# Reshaping an antibody Fv against IscA

The starting design was an antibody Fv, modelled with its loops spread across the iron-sulfur cluster assembly protein IscA from Aneurinibacillus migulanus. Every structure was computed, as was every verdict on whether binding rose, fell or held; nothing was measured.

Target: MNITVTEMAAAELEKIFVPDDMALRIDAELAGCCTWTLTVKIIPDELRRNDTVILKENMWFYIDHFTKKYIGEEIVLDFDSSTGYTLSNTDNIFICIT

Starting Fv: VH: QVQLVQSGAEVKKPGSSVKVSCKASGGTSSNSGISWVRQAPGQGLEWMGGIIAKVGITNYAQKFQGRVTITADESTSTAYMELSSLRSEDTAVYYCARLDIKKSPDSPHGYEVDLIWGQGTTVTVSS VL: QSALTQPASVSASPGQSITISCTGTSSNIGRYNYVSWYQQHPGKAPKLLIFDVNKLASGVSHRFSGSKSGNTASLTISGLQAEDEADYYCASGDDDDGVVFGTGTKVTVL

In silico complex, binder last:
Amino acid sequence: MNITVTEMAAAELEKIFVPDDMALRIDAELAGCCTWTLTVKIIPDELRRNDTVILKENMWFYIDHFTKKYIGEEIVLDFDSSTGYTLSNTDNIFICIT
Amino acid sequence: QVQLVQSGAEVKKPGSSVKVSCKASGGTSSNSGISWVRQAPGQGLEWMGGIIAKVGITNYAQKFQGRVTITADESTSTAYMELSSLRSEDTAVYYCARLDIKKSPDSPHGYEVDLIWGQGTTVTVSS
Amino acid sequence: QSALTQPASVSASPGQSITISCTGTSSNIGRYNYVSWYQQHPGKAPKLLIFDVNKLASGVSHRFSGSKSGNTASLTISGLQAEDEADYYCASGDDDDGVVFGTGTKVTVL
């Protein structure tokens, strides 16, 4: 699994307080929407059994198997002040909530 | 452009089952779920359930729990909705719908959101 | 589960503004910011106008806007035009039913 973190996303993620024993979890959750879909969140969290662990831009990311299956193996994490965080792969865009 | 093409109209007897198909063609694959929505003649929209095929998750409205089964075949890009124990009040147009989110650098949000609907499938339940 | 409550009909003259209410409960509109609005012309599939309370769908006119307060969401159509004559539905995420639609509102342009 590979994560590209853009300059804008890296700068914005530095504003999140992450305790020394935690990292940034990317997590897909079931939520209601205009159509039935999953919501992606980025939150501080502890390591879980069988997490994928990634170091990018001096930040640690934890991703469970379910979320990895949903978002895919090659993702870009971006940020824009008007849209907030987004994740994308080759074919899909995921709107992120923090 | 993605199109959702549904199977043709059906006439069914009470107590039987119907299985409606929804095939995605054109465009790219999507990780968004497929929803099934019905509309009885002269009535409003009613959400029945949906599936996120990529991760194998289904969800059903309580009204249809136990009577509806939603499945998908990723190899054919086709979703299915099966409604059992049909009654006259199940006479409706049945739609599938899928969220389409794509990058759009020129948009205010950096992305564009649309909901793609199938053409609808009329199911008539009569004796 | 009960449908979200909308007025049965609303009418106004061209150029006026109208607002359609959509009232739910603390288990749907009051809990989630997952409110959407749909336009449906006779004999056609619905069309998404608004998602996530106040965000415009692709290609939708800025004459449409959405808001929410407590258990009530609202769709506003400004500068009413003849093509806006249609049925309008709200929908929300719900704790028990996934997605719940509103009862529908017929908009008539006088």

H: and L: mark the antibody's heavy and light chains, each numbered sequentially, and unprefixed residues belong to the target.

The light chain met the loop from Ala31 to Cys34, while H:Trp47 and CDR-H2 covered Trp36 and the helical residues Phe66, Lys69 and Tyr70. CDR-H1 hydrogen-bonded to Asn92, and CDR-H3 lay across Thr86, Ile93 and Ile95. This design was the first reference, meaning the best so far, from which each mutant was made and against which it was judged.

## L:Phe51 to Leu

This framework replacement was expected to enhance affinity, and the mutant became the reference. The phenylalanine had rested against Cys34, whereas leucine only grazed Ile95. The contacts did not explain the gain, though a smaller side chain may have left the cysteine loop more room.

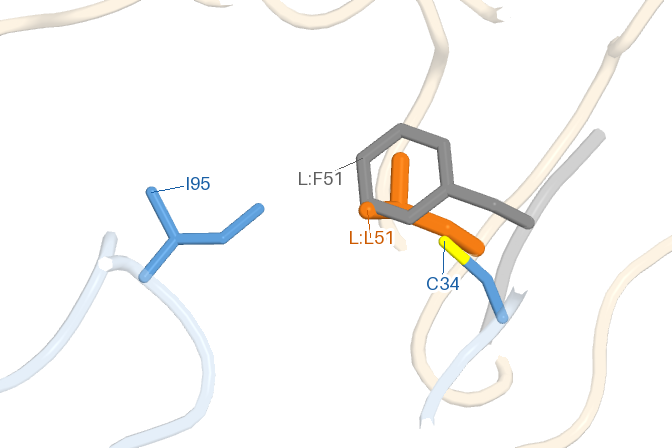
L:Phe51 to Leu near Cys34 and Ile95, with the old side chain gray, the new one orange and target residues blue. In every panel, a dashed line is a polar contact in that particular model; only those that persist from model to model count as bonds in the text.

## H:Ser29 to Asn, H:Ala97 to His, H:Leu99 to Arg, L:Gly93 to Asp

Predicted affinity increased, and all four replacements were carried forward. H:Asn29 turned a faint contact into hydrogen bonds with the backbones of Asp91 and Ile93. H:Arg99 hydrogen-bonded to Thr35, which leucine had merely leaned on, and also reached Thr37. L:Asp93 bonded to the backbone of Cys33 and Cys34, while H:His97 just brushed Cys34. Polar partners plausibly suited these exposed backbone and hydroxyl groups, but the credit could not be divided.

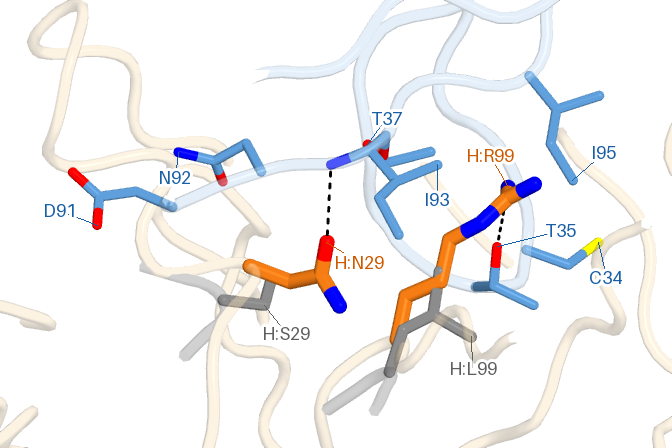
H:Leu99 to Arg and H:Ser29 to Asn, with Thr35, Thr37, Asp91 and Ile93.

## H:Gly33 to Tyr, H:Ser107 to His, H:Val113 to Gly, L:Val35 to Tyr

The modelled interaction got much weaker. In the reference, H:Gly33 sat near Trp36, H:Ser107 hydrogen-bonded to Asp80, and the valines skimmed Ile95 and Cys34. The mutant could not be placed reliably, so crowding by the new rings was only a guess.

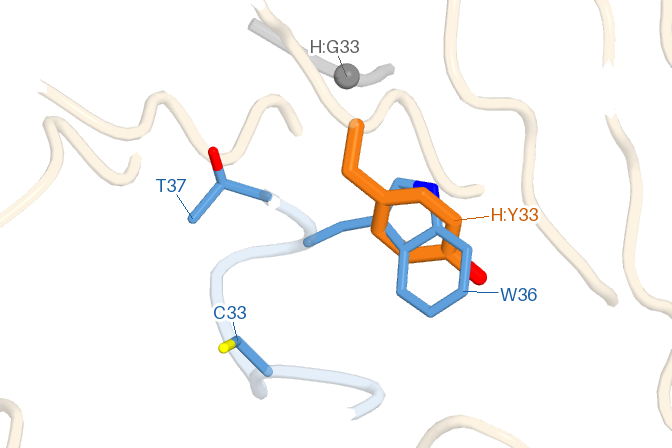
H:Gly33 to Tyr, laid onto the reference pose, with Cys33, Trp36 and Thr37.

## H:Ser32 to Tyr, H:Gly50 to Lys, H:Arg99 to Phe, H:Leu115 to Ile

This mutant was a far poorer predicted binder, without a trustworthy binding geometry. It put large side chains where small ones had bordered Asn92 and Trp36, and altered the arginine and leucine that both touched Thr35. No single culprit could be identified.

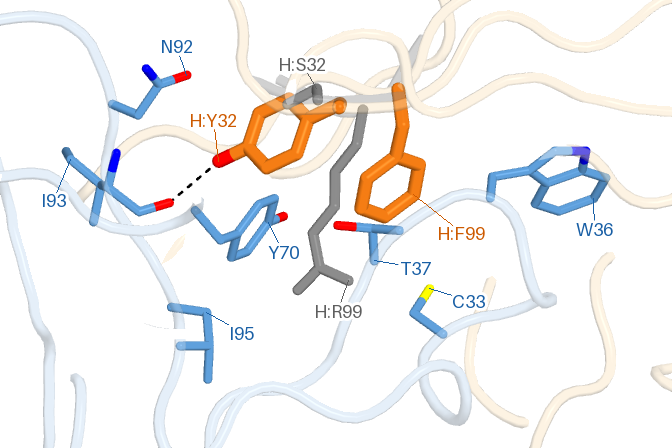
H:Arg99 to Phe and H:Ser32 to Tyr, with Trp36, Thr37, Tyr70 and Asn92.

## H:Asn29 to Thr, H:Ile101 to Phe

Together these were expected to reduce affinity. Phenylalanine still covered Ile93 and Ile95, but threonine lost the bonds to Asp91 and Ile93, and H:Ser30 let go of Asn92. That suggested a loosened CDR-H1, without clearing the phenylalanine.

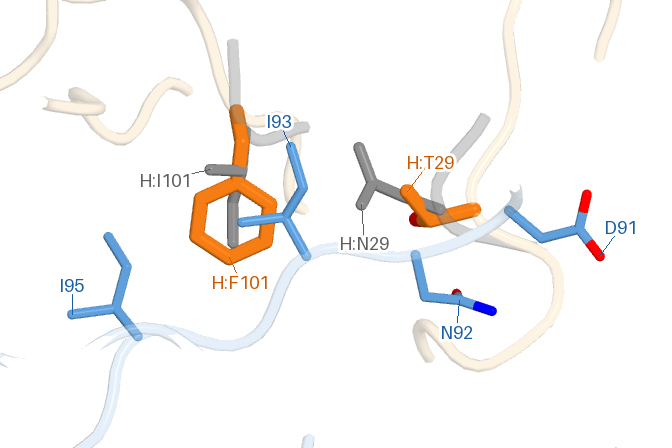
H:Ile101 to Phe and H:Asn29 to Thr, with Asp91, Asn92, Ile93 and Ile95.

## H:Arg99 to Phe

With this replacement alone, predicted affinity decreased. The ring lay against Thr35 and Thr37 but could not supply arginine's hydrogen bond to Thr35. Filling the space was apparently not enough beside these hydroxyl-bearing residues.

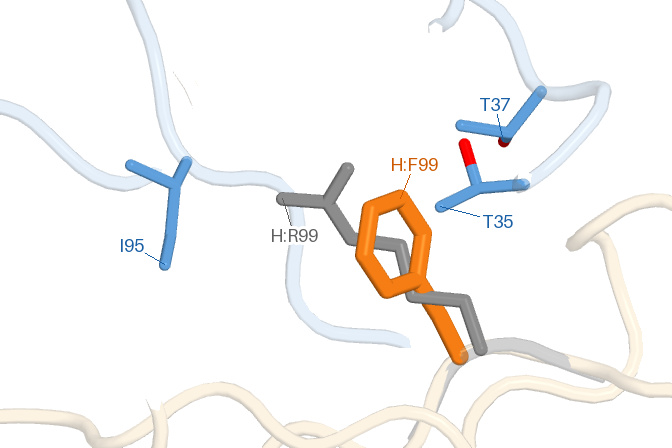
H:Arg99 to Phe, with Thr35, Thr37 and Ile95.

## H:Ser30 to Pro, H:Arg99 to Leu

The mutant was inferior by the score. Leucine likewise touched both threonines without bonding to them. Proline, which has no backbone NH, nestled against Asp91 and Asn92 but lacked serine's backbone bond to Asn92. Either loss could have mattered.

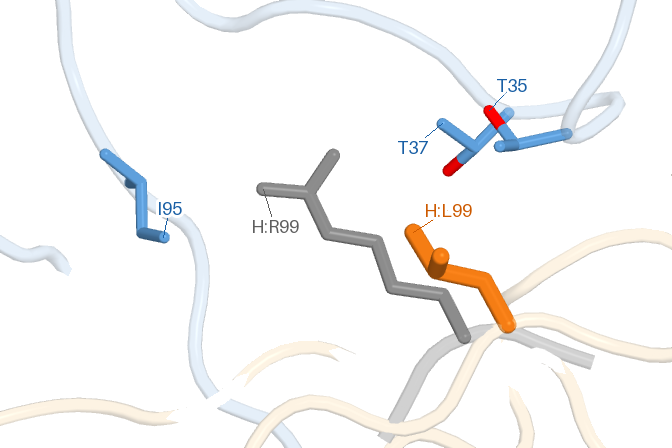
H:Arg99 to Leu, with Thr35, Thr37 and Ile95.

## H:Asn29 to Ser, H:Arg99 to Pro, H:Ile101 to Val, L:Arg31 to Gly

Predicted affinity fell steeply. Serine gave up the bonds to Asp91 and Ile93, proline touched Thr35 without a hydrogen bond, and the shorter valine scarcely reached Ile93. Position L:31 had no lasting target contact in either form. Several footholds had probably weakened at once.

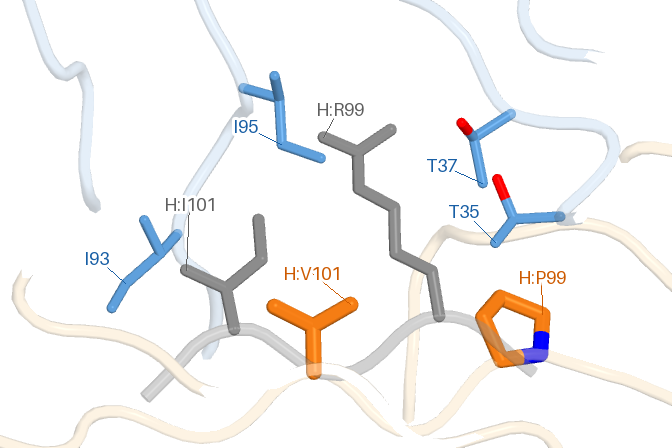
H:Arg99 to Pro and H:Ile101 to Val, with Thr35, Thr37, Ile93 and Ile95.

## H:Gly33 to Ser, H:Lys103 to Arg

The modelled interaction got stronger, making this the reference. Where glycine had only approached Trp36, serine hydrogen-bonded to its backbone and to Thr37. Lysine had held no stable contact in the preceding reference, but arginine lay along Ile93 and bonded to Thr86 and Ser88. Its branched guanidinium may have suited those two hydroxyls, although neither replacement was tested alone.

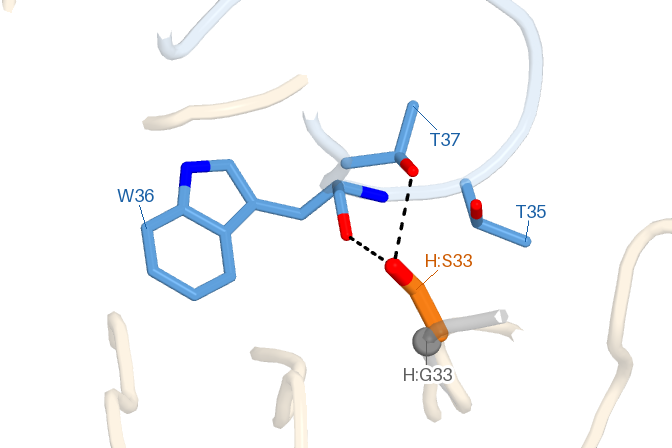
H:Gly33 to Ser, with Thr35, Trp36 and Thr37.

## H:Ile52 to Pro, H:Ile101 to Thr

This pair was expected to reduce affinity sharply, and no dependable complex emerged. H:Ile52 had fitted among Trp36, Thr37, Leu38 and Tyr70, and H:Ile101 against Ile93 and Ile95. Shortening both presumably undermined two hydrophobic patches.

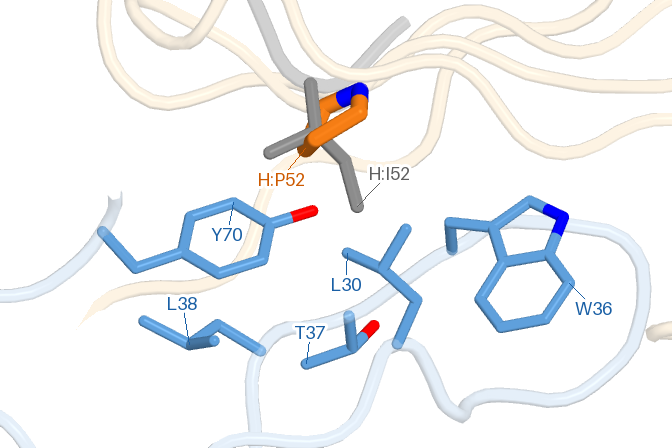
H:Ile52 to Pro, with Trp36, Thr37, Leu38 and Tyr70.

## H:Asn31 to Val, H:Arg99 to Asn, L:Ser36 to Asp, L:Val99 to Ser

The result was a much poorer predicted binder, and the Fv settled in a different position. H:Val31 abandoned Asn92 and Phe94. H:Arg99 had by now been bonding to the Cys33 backbone, whereas the shorter asparagine only grazed Thr37, suggesting that reach mattered as well as polarity. Both light-chain positions remained marginal contacts.

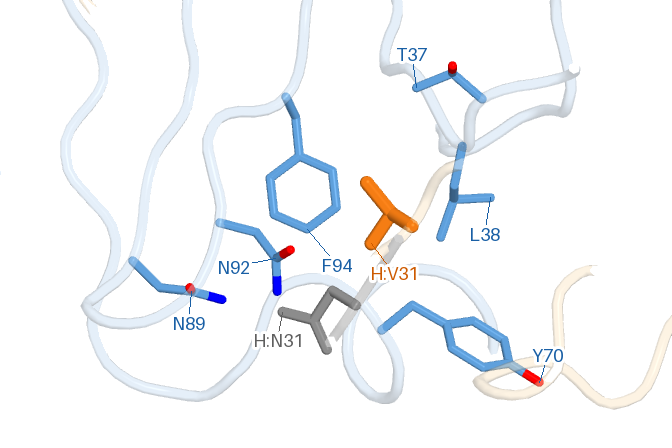
H:Asn31 to Val, with Tyr70, Asn92 and Phe94.

## H:Asn29 to Ser, H:His97 to Ala

Restoring these starting residues made the modelled interaction far weaker. Alanine largely lost histidine's contact with Thr35, while position H:29 touched Asp91 and Asn92 only lightly either way. H:Ile52 also left Tyr70, and H:Arg103 lost its bond to Thr86, so the damage may have been partly indirect.

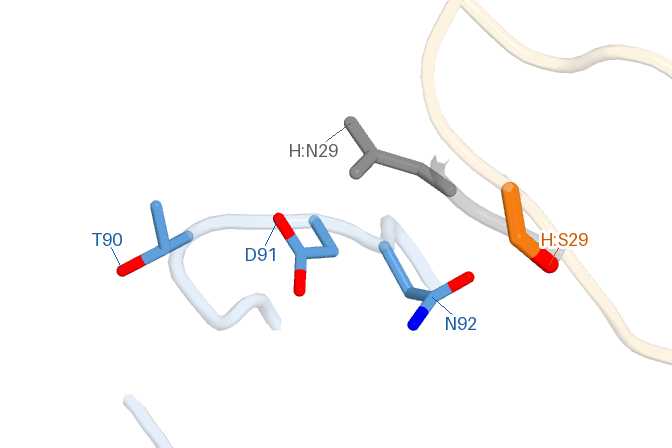
H:Asn29 to Ser, with Thr90, Asp91 and Asn92.

## H:Ile52 to Phe, H:Gly110 to Thr

Predicted affinity decreased greatly. Phenylalanine kept isoleucine's partners, and threonine pressed more closely on Asp80 and Thr83 than glycine had. However, H:Arg103 lost its bond to Thr86, and H:Ser107 its bond to Asp80. The added bulk may have disturbed how CDR-H3 sat.

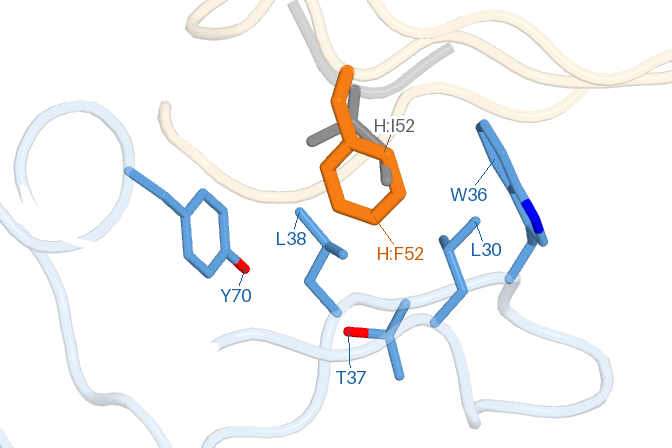
H:Ile52 to Phe, with Trp36, Thr37, Leu38 and Tyr70.

## H:Ser33 to Pro, L:Asp93 to Asn

This mutant was a better predicted binder and became the reference. Proline stayed against Thr37 but surrendered serine's hydrogen bonds, so these were evidently dispensable. Asparagine kept aspartate's bond to the Gly32 backbone, and H:Asn29 regained a bond to Ile93. A stiffer CDR-H1, or one less negative charge facing an acidic target, might have explained the gain.

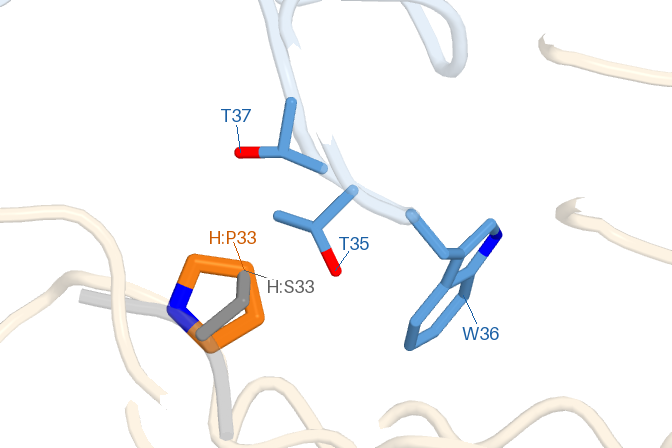
H:Ser33 to Pro, with Thr35, Trp36 and Thr37.

## H:Gly50 to Leu, H:Gly110 to Tyr

The mutant was markedly inferior by the score. Leucine made fuller contact with Trp36, but H:Trp47 and H:Ile52 both lost theirs. Tyrosine met Ser82, whereas glycine had lain near Asp80 and Thr83. The glycines probably provided room that larger side chains took away.

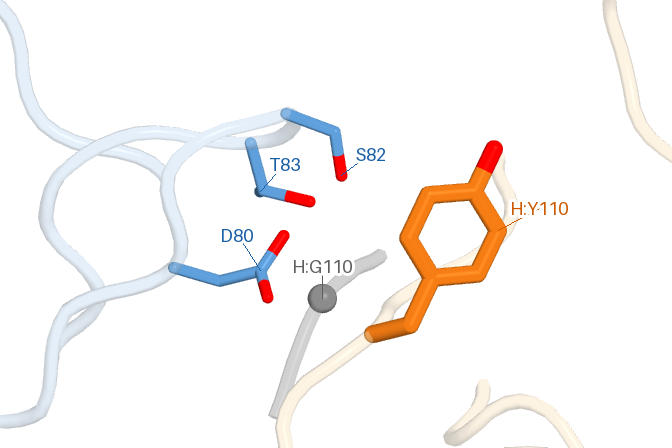
H:Gly110 to Tyr, with Asp80, Ser82 and Thr83.

## L:Leu51 to Phe, L:Asn93 to Ala

The modelled interaction weakened severely. Leucine had come to rest against Cys33, whereas phenylalanine only skimmed Cys34. Alanine lost the bond to Gly32 and made no persistent contact. Both replacements seemed to loosen the hold on the cysteine loop, consistent with the earlier preference for leucine.

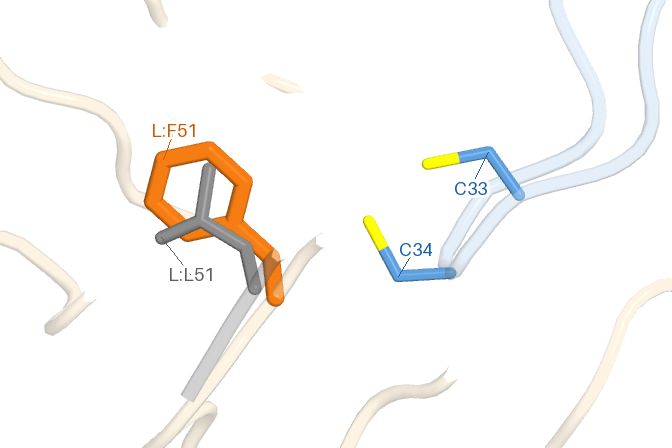
L:Leu51 to Phe, with Cys33 and Cys34.

## H:Ile51 to Leu, H:Ile101 to Thr

These replacements were expected to reduce affinity substantially. Position H:51 stayed at the fringe of Trp36, but threonine left Ile93 and hardly reached Ile95. H:Asn29 and H:Ser30 also lost their bonds along Asp91 to Ile93. A small polar residue was probably a poor match for the two target isoleucines, though it was never tested alone.

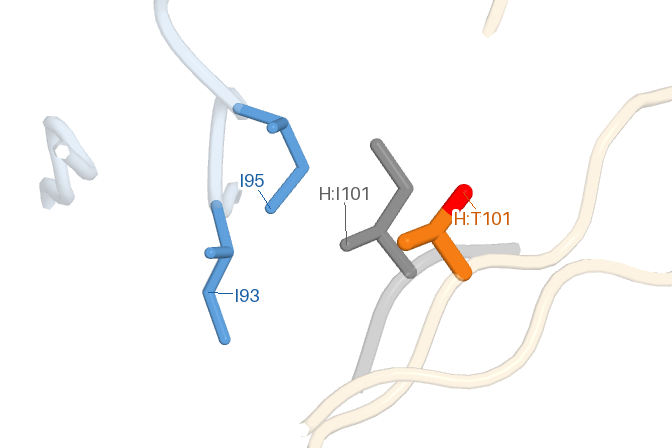
H:Ile101 to Thr, with Ile93 and Ile95.

## What the predictions favored on IscA

The best design was the mutant that introduced H:Pro33 and L:Asn93, and it also carried H:Asn29, H:His97, H:Arg99, H:Arg103 and L:Leu51. It was a far better predicted binder than the start, with a confidently modelled interface.

Final Fv: VH: QVQLVQSGAEVKKPGSSVKVSCKASGGTNSNSPISWVRQAPGQGLEWMGGIIAKVGITNYAQKFQGRVTITADESTSTAYMELSSLRSEDTAVYYCHRRDIKRSPDSPHGYEVDLIWGQGTTVTVSS VL: QSALTQPASVSASPGQSITISCTGTSSNIGRYNYVSWYQQHPGKAPKLLILDVNKLASGVSHRFSGSKSGNTASLTISGLQAEDEADYYCASNDDDDGVVFGTGTKVTVL

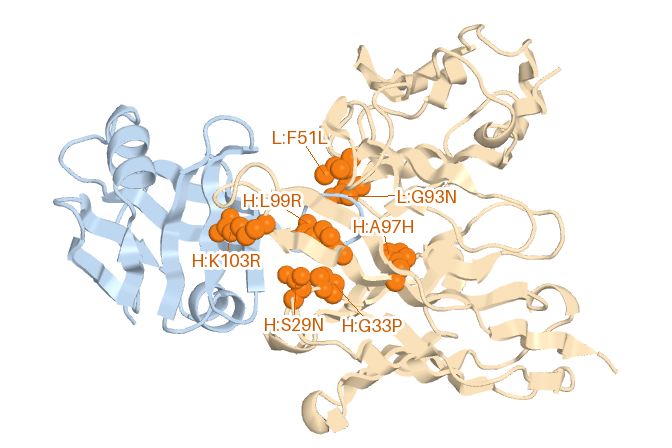
The final complex, with the target pale blue, the binder pale orange and side chains that differ from the start as orange spheres.

Around the cysteine loop, the predictions favored hydrogen-bonding partners: a long donor at H:99 for the Cys33 backbone, and asparagine at L:93 for Gly32. Leucine at L:51 and histidine at H:97 accompanied them. Arginine over phenylalanine at H:99, and leucine over phenylalanine at L:51, were the only preferences isolated by single replacements.

Elsewhere, the favored designs paired hydrophobic patches with polar borders. H:Trp47, H:Ile52, H:Val55 and H:Ile57 covered the surface from Trp36 to Tyr70, compact H:Pro33 met Thr37, and H:Ile101 and H:Tyr111 covered Ile93 and Ile95. H:Asn29, H:Ser30 and H:Asn31 bonded along Asp91 to Ile93, H:Arg103 to Thr86 and Ser88, and H:Ser107 and H:His109 to Asp80 and Asp78.

On evidence mostly from combined replacements, the predictions argued against enlarging the glycines at H:50 and H:110, exchanging the isoleucines at H:52 and H:101, or giving up H:Asn29 and H:Arg99.